User: The target is the PTB domain of human Tensin-4: CHTLYLSSVSVETLTGALAVQKAISTTFERDILPTPTVVHFKVTEQGITLTDVQRKVFFRRHYPLTTLRFCGMDPEQRKWQKYCKPSWIFGFVAKSQTEPQENVCHLFAEYDMVQPASQVIGLV

The starting nanobody, numbered sequentially along its chain: QWQLVESGGGLVQAGGSLRLSCTASGFTEKIDTEAWYRQTAGNEREWVAFIYDDGGIDYAKSVKGRFTISRDNAKNTVYLQMNSLKPEDTAVYYCATGTDIGDHILNRVYWGQGTPVTVSS

Reply: All structures and binding effects described here are computed predictions, not laboratory measurements.

User: Does combining D54E in CDR2 with H104T and N107I in CDR3 leave binding unchanged?

Reply: No, predicted binding goes down sharply. Originally, D54 forms a salt bridge with target R60, while H104 and N107 hydrogen-bond to target R61. The variant cannot be placed reliably, so contacts cannot explain the drop. The start remains the running best.

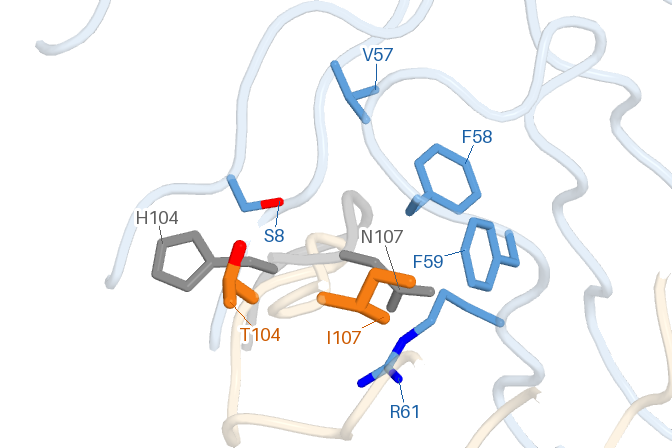
N107I and H104T near target S8, F58, F59 and R61, with old side chains gray, new ones orange and target residues blue. Only one of the repeated predictions is pictured each time, with dashes for its possible hydrogen bonds; only those that persist from model to model count as bonds in the text.

User: Is the variant with F50D in CDR2 and D100P and V109I in CDR3 stronger or weaker than the running best?

Reply: Stronger, as modelled, and all three carry forward. D50 replaces aromatic packing with a salt bridge to target R55, P100 gives up one to target R61, and position 109 shifts from target V57 and F58 to F59. Pairing with the positive R55 may help, but no edit is isolated.

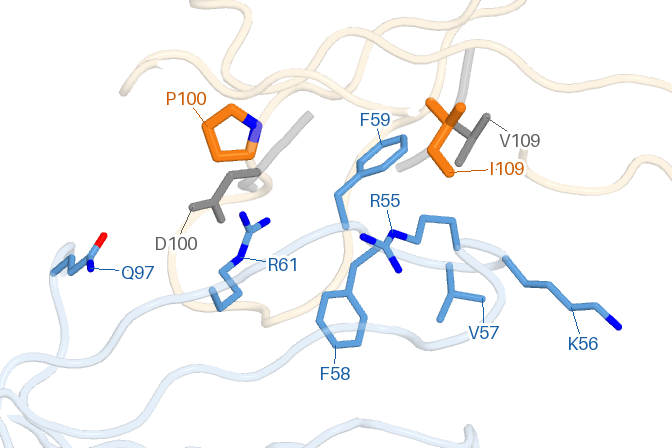
V109I and D100P near target V57, F58, F59 and R61.

User: Tell me what N107L does to affinity.

Reply: It lowers predicted affinity. Leucine still lies against target F58 and F59 but loses asparagine's hydrogen bond to the F59 backbone, suggesting that this position needs a polar group.

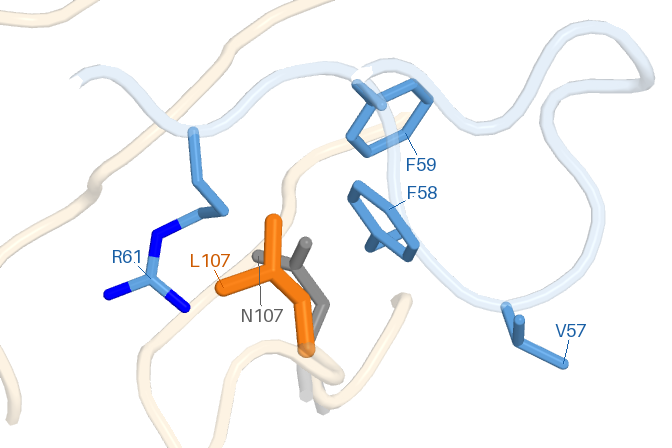
N107L near target V57, F58, F59 and R61.

User: Is T33M in CDR1, with I105L and L106Q in CDR3, likely to harm binding?

Reply: No, a slight benefit is predicted, making this the running best. L105 keeps target Y5, L50 and F58, and trades H106 and a backbone hydrogen bond for packing against R61 and Y63. M33 and Q106 still touch target F59 and V57, respectively. Leucine may fit its largely hydrophobic pocket better.

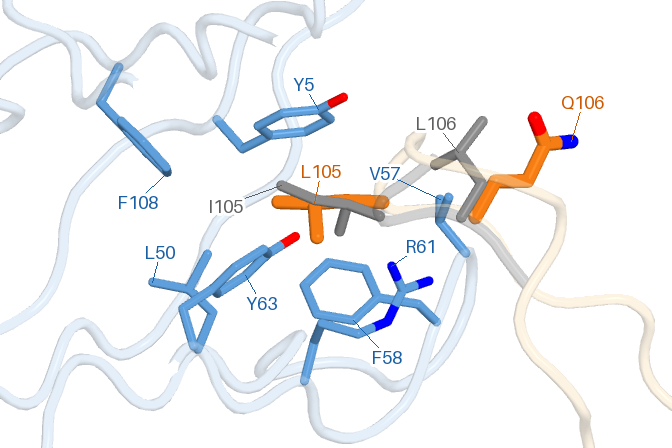
I105L and L106Q near target Y5, L50, V57, F58 and Y63.

User: If M33T were made, would you call the result stronger or weaker?

Reply: Neither; predicted binding is comparable, so M33 stays. Both side chains rest against target F59, and methionine's extra length apparently adds little.

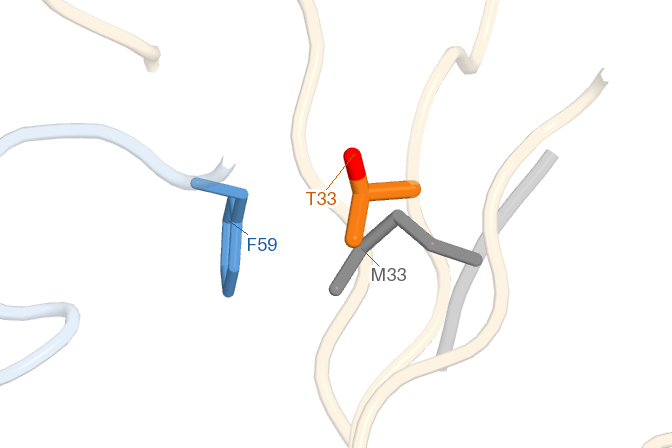
M33T beside target F59.

User: Do H104T, L105I and Q106L together leave binding unchanged?

Reply: No, modelled binding goes down. T104 touches target S8 and L106 reaches target Y5 and F58, but I105 stops packing against target R61 and Y63. Binder N107 also loses its backbone pairing with target V57. These losses may outweigh the gains.

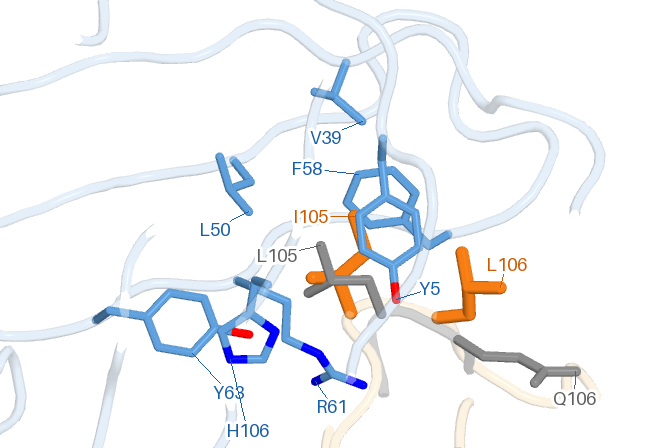
L105I and Q106L near target Y5, L50, F58, R61 and Y63.

User: Is the variant with G56D in CDR2, H104T and Q106L stronger or weaker?

Reply: Neither; it is predicted to be about on par, and is not kept. D56 adds a salt bridge to target R60, T104 meets target S8, and position 106 stays against target V57. Extra contacts bring no evident net gain.

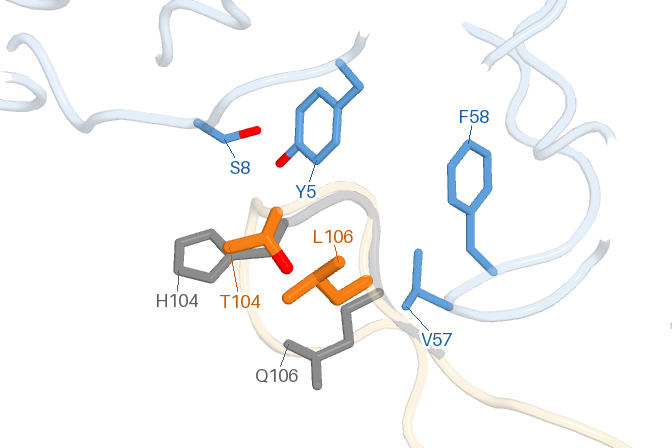
H104T and Q106L near target Y5, S8, V57 and F58.

User: Tell me what M33T, H104D and Q106L do to affinity.

Reply: They raise predicted affinity and carry forward. D104 keeps the backbone hydrogen bond to target R61, L106 adds another, and T33 stays against target F59. Since M33T alone is neutral, the CDR3 edits probably contribute more.

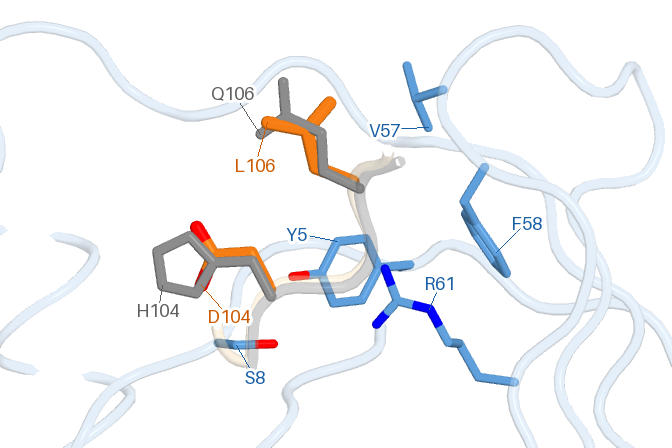
Q106L and H104D near target Y5, V57 and R61.

User: Is K30S in CDR1, with G56D and L105I, likely to be harmful?

Reply: Yes, it is expected to weaken binding. Position 30 has no lasting contact either way. D56 gains a salt bridge to target R60 as binder D54 loses its own. I105 loses leucine's backbone hydrogen bond to target Y5 and gains one to R61, though blame cannot be assigned from this trial.

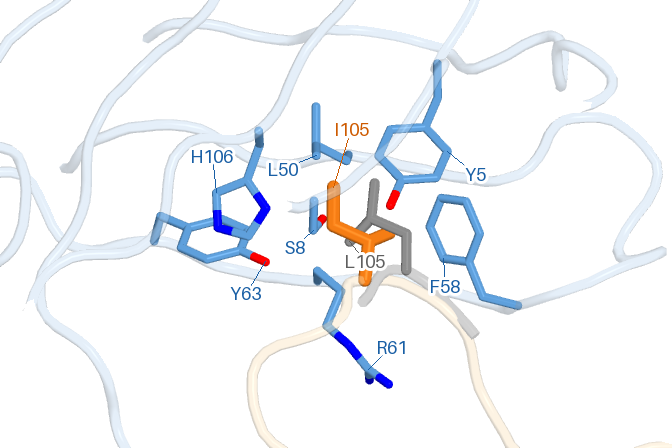
L105I near target Y5, L50, R61 and Y63.

User: If the CDR3 edits P100D, D103H and N107L were made, would the binder be stronger or weaker?

Reply: Much weaker in the prediction, and the binder shifts position. D100 pairs with target R60, but H103 loses aspartate's hydrogen bonds to the target loop of S96, Q97 and T98, and L107 loses those to target V57 and R61. Removing these polar anchors plausibly explains the shift.

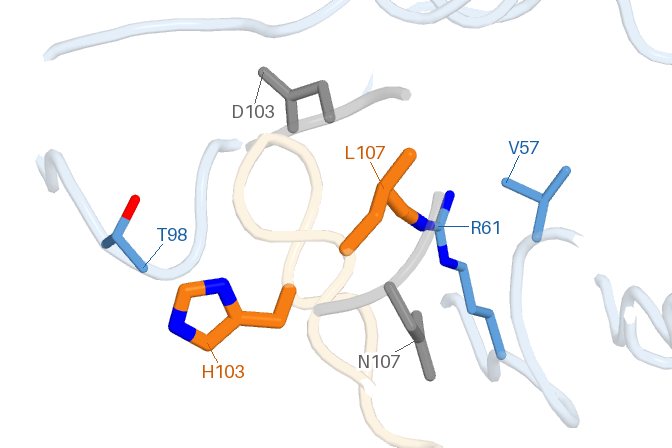
D103H and N107L near target V57, R61 and T98, with the old binder laid onto the new pose.

User: Do D50F, P100D and L105I leave binding unchanged?

Reply: No, computed binding falls steeply. D100 regains its salt bridge to target R61, but F50 forfeits the one to target R55, and I105 loses target F58. Binder T33 and A35 move from target F59 to F58, suggesting a less favorable packing arrangement.

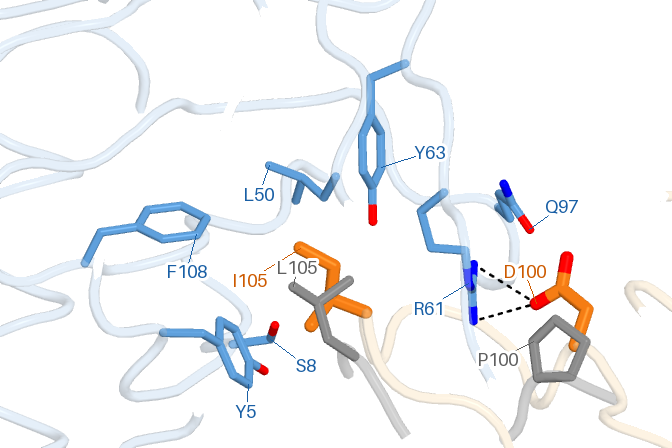
L105I and P100D near target Y5, L50, R61 and Y63.

User: Is the P100D, D103H, L105I variant stronger or weaker than the running best?

Reply: Far weaker, as predicted. D100 only grazes the target, I105 stops packing against target R61 and Y63, and H103 again loses the hydrogen bonds to target S96 through T98. A compact carboxylate probably suits that loop's hydroxyls and backbone better than a histidine ring.

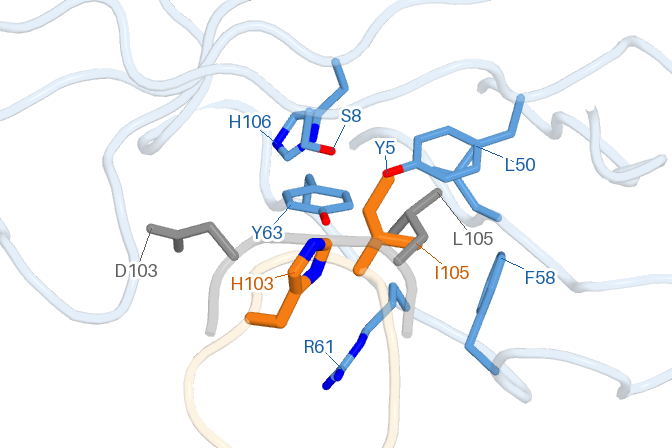
L105I and D103H near target Y5, F58, R61 and Y63.

User: Tell me what G102Q, N107L and I109W in CDR3 do to affinity.

Reply: They greatly lower modelled affinity. Position 102 only brushes target T98 either way. W109 gains packing against target V57 and F59, but L107 loses asparagine's hydrogen bonds, and binder L105 loses target L50. Added bulk may unsettle CDR3.

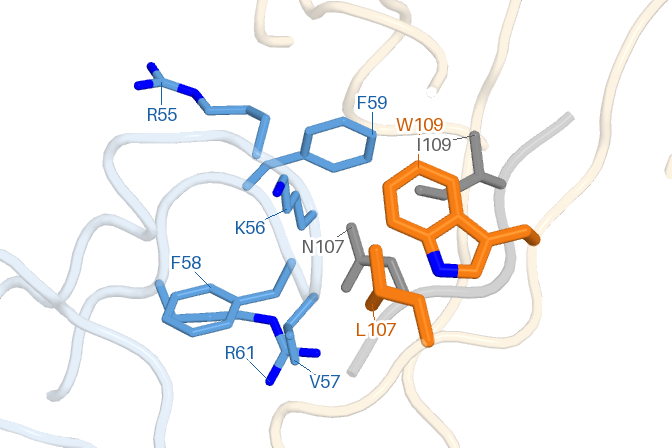
N107L and I109W near target V57, F58, F59 and R61.

User: Are Y52Q and D58E in CDR2, plus P100D, likely to be harmful?

Reply: Yes, a large loss of binding is predicted. Q52 trades tyrosine's contacts with target R55 and F59 for hydrogen bonds to target R60 and H62. E58 still pairs with target R55, and D100 with R61. Binder L105, however, loses target L50 and its bond to Y5, so the new polar contacts may come at the pocket's expense.

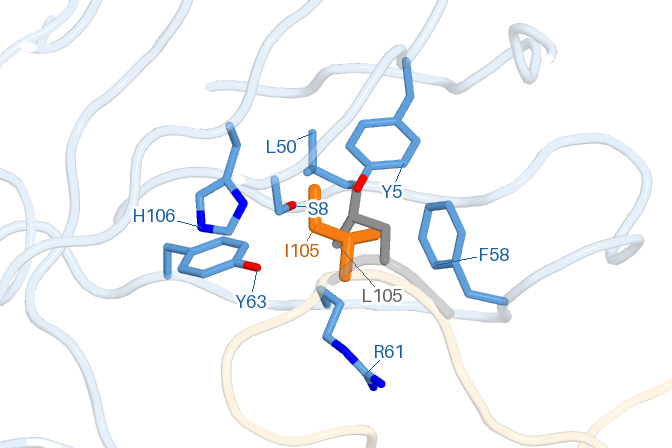
L105I near target Y5, L50, F58, R61 and Y63.

User: If E29F in CDR1, D104H and L105I were made, would the result be stronger or weaker?

Reply: Much weaker, as computed. Position 29 makes no steady contact either way. H104 touches target S8 but loses the backbone hydrogen bond to target R61, as does binder L106, while I105 stops packing against target R61 and Y63. CDR3 seems to hold that strand less well.

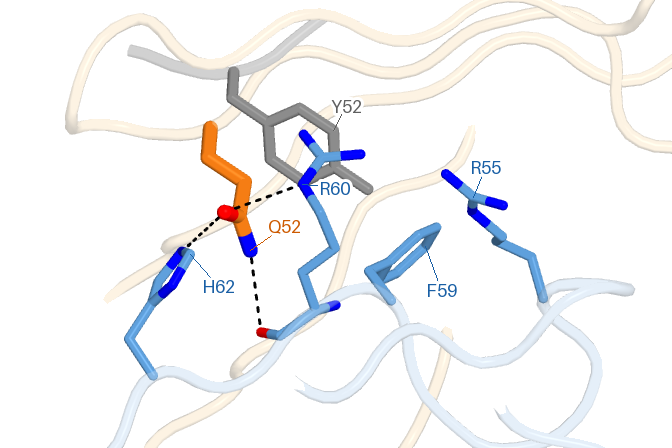
Y52Q near target R55, F59, R60 and H62.

User: Does L105I alone, the trial that comes before those two, leave binding unchanged?

Reply: No, predicted binding goes down. Isoleucine keeps leucine's pocket neighbors and adds target H106, but its backbone hydrogen bond moves from target Y5 to R61, and binder D104 and N107 lose their bonds to R61. Branching next to the backbone may seat the loop less well.

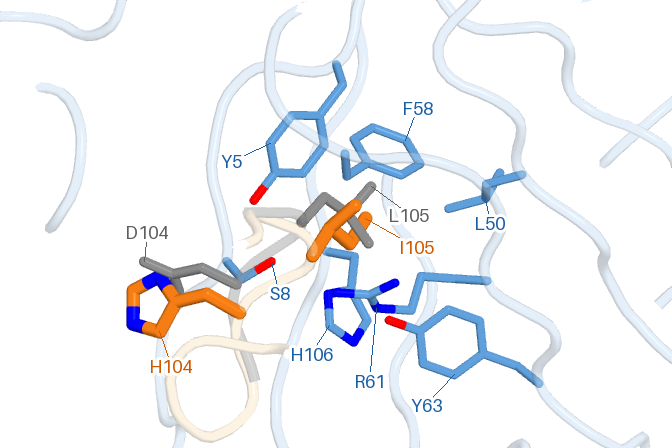
L105I and D104H near target Y5, S8, R61 and Y63.

User: Is the D104T variant stronger or weaker than the running best?

Reply: Stronger in the prediction, and it carries forward. T104 exchanges a backbone hydrogen bond to target R61 for packing against target S8. Binder D103 engages target T98 more fully, and binder D32 gains a salt bridge to R61, so the benefit may be partly indirect.

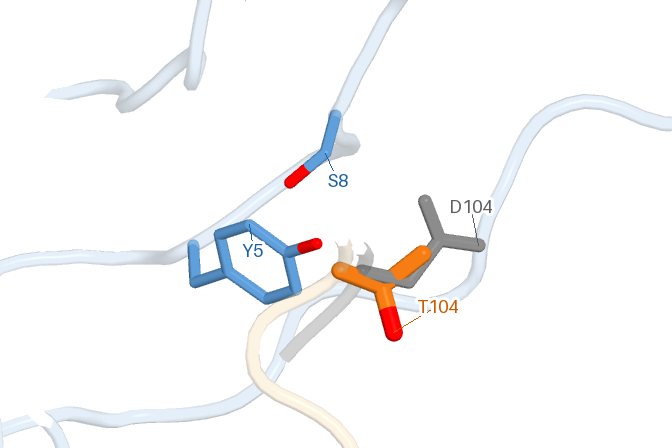
D104T near target Y5 and S8.

User: Tell me what P100R, T104H and L105I do to affinity.

Reply: They sharply lower predicted affinity. R100 puts a positive charge beside target R61, which probably repels it. H104 loses target S8, and I105 loses the backbone bond to target Y5 and packing against R61 and Y63.

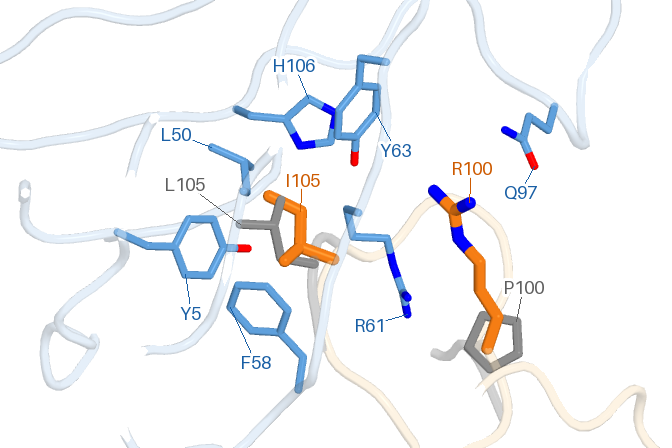
L105I and P100R near target Y5, F58, R61 and Y63.

User: Which design is best overall?

Reply: The one carrying F50D, D100P, H104T, I105L and V109I, predicted to bind far better than the start: QWQLVESGGGLVQAGGSLRLSCTASGFTEKIDTEAWYRQTAGNEREWVADIYDDGGIDYAKSVKGRFTISRDNAKNTVYLQMNSLKPEDTAVYYCATGTPIGDTLLNRIYWGQGTPVTVSS

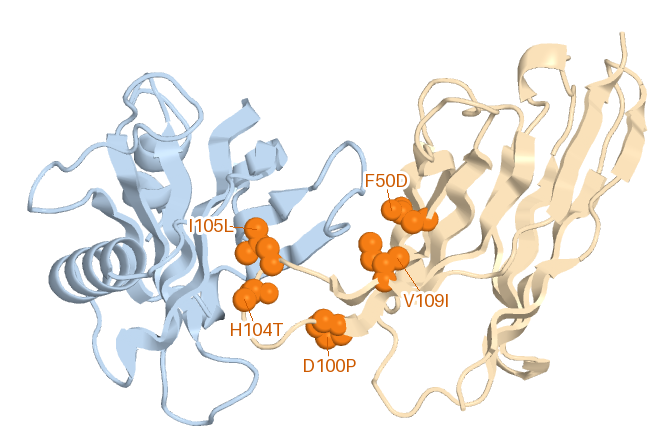
The final complex, with the target pale blue, the binder pale orange and side chains differing from the start as orange spheres.

User: What does this target want from a binder?

Reply: The predictions favor leucine at binder 105, in the pocket lined by target Y5, L50, F58 and Y63, with threonine at 104 against target S8 and asparagine at 107 hydrogen-bonding to target V57 and R61. Single edits support all three.

With less direct evidence, they favor binder D103 at the target's S96 to T98 loop, hydrophobic binder L106 and I109 around target V57, and binder Y37 and Y52 against target F59. Acidic binder residues meet the target's positive charges: D50 and D58 at R55, E44 at K56, D54 at R60 and D32 at R61.

They disfavor isoleucine at binder 105 and leucine at 107 and, in combined edits, histidine at 103 or a charge replacing P100. Extra salt bridges or bulk appear not to repay disturbing the CDR3 packing and hydrogen bonds.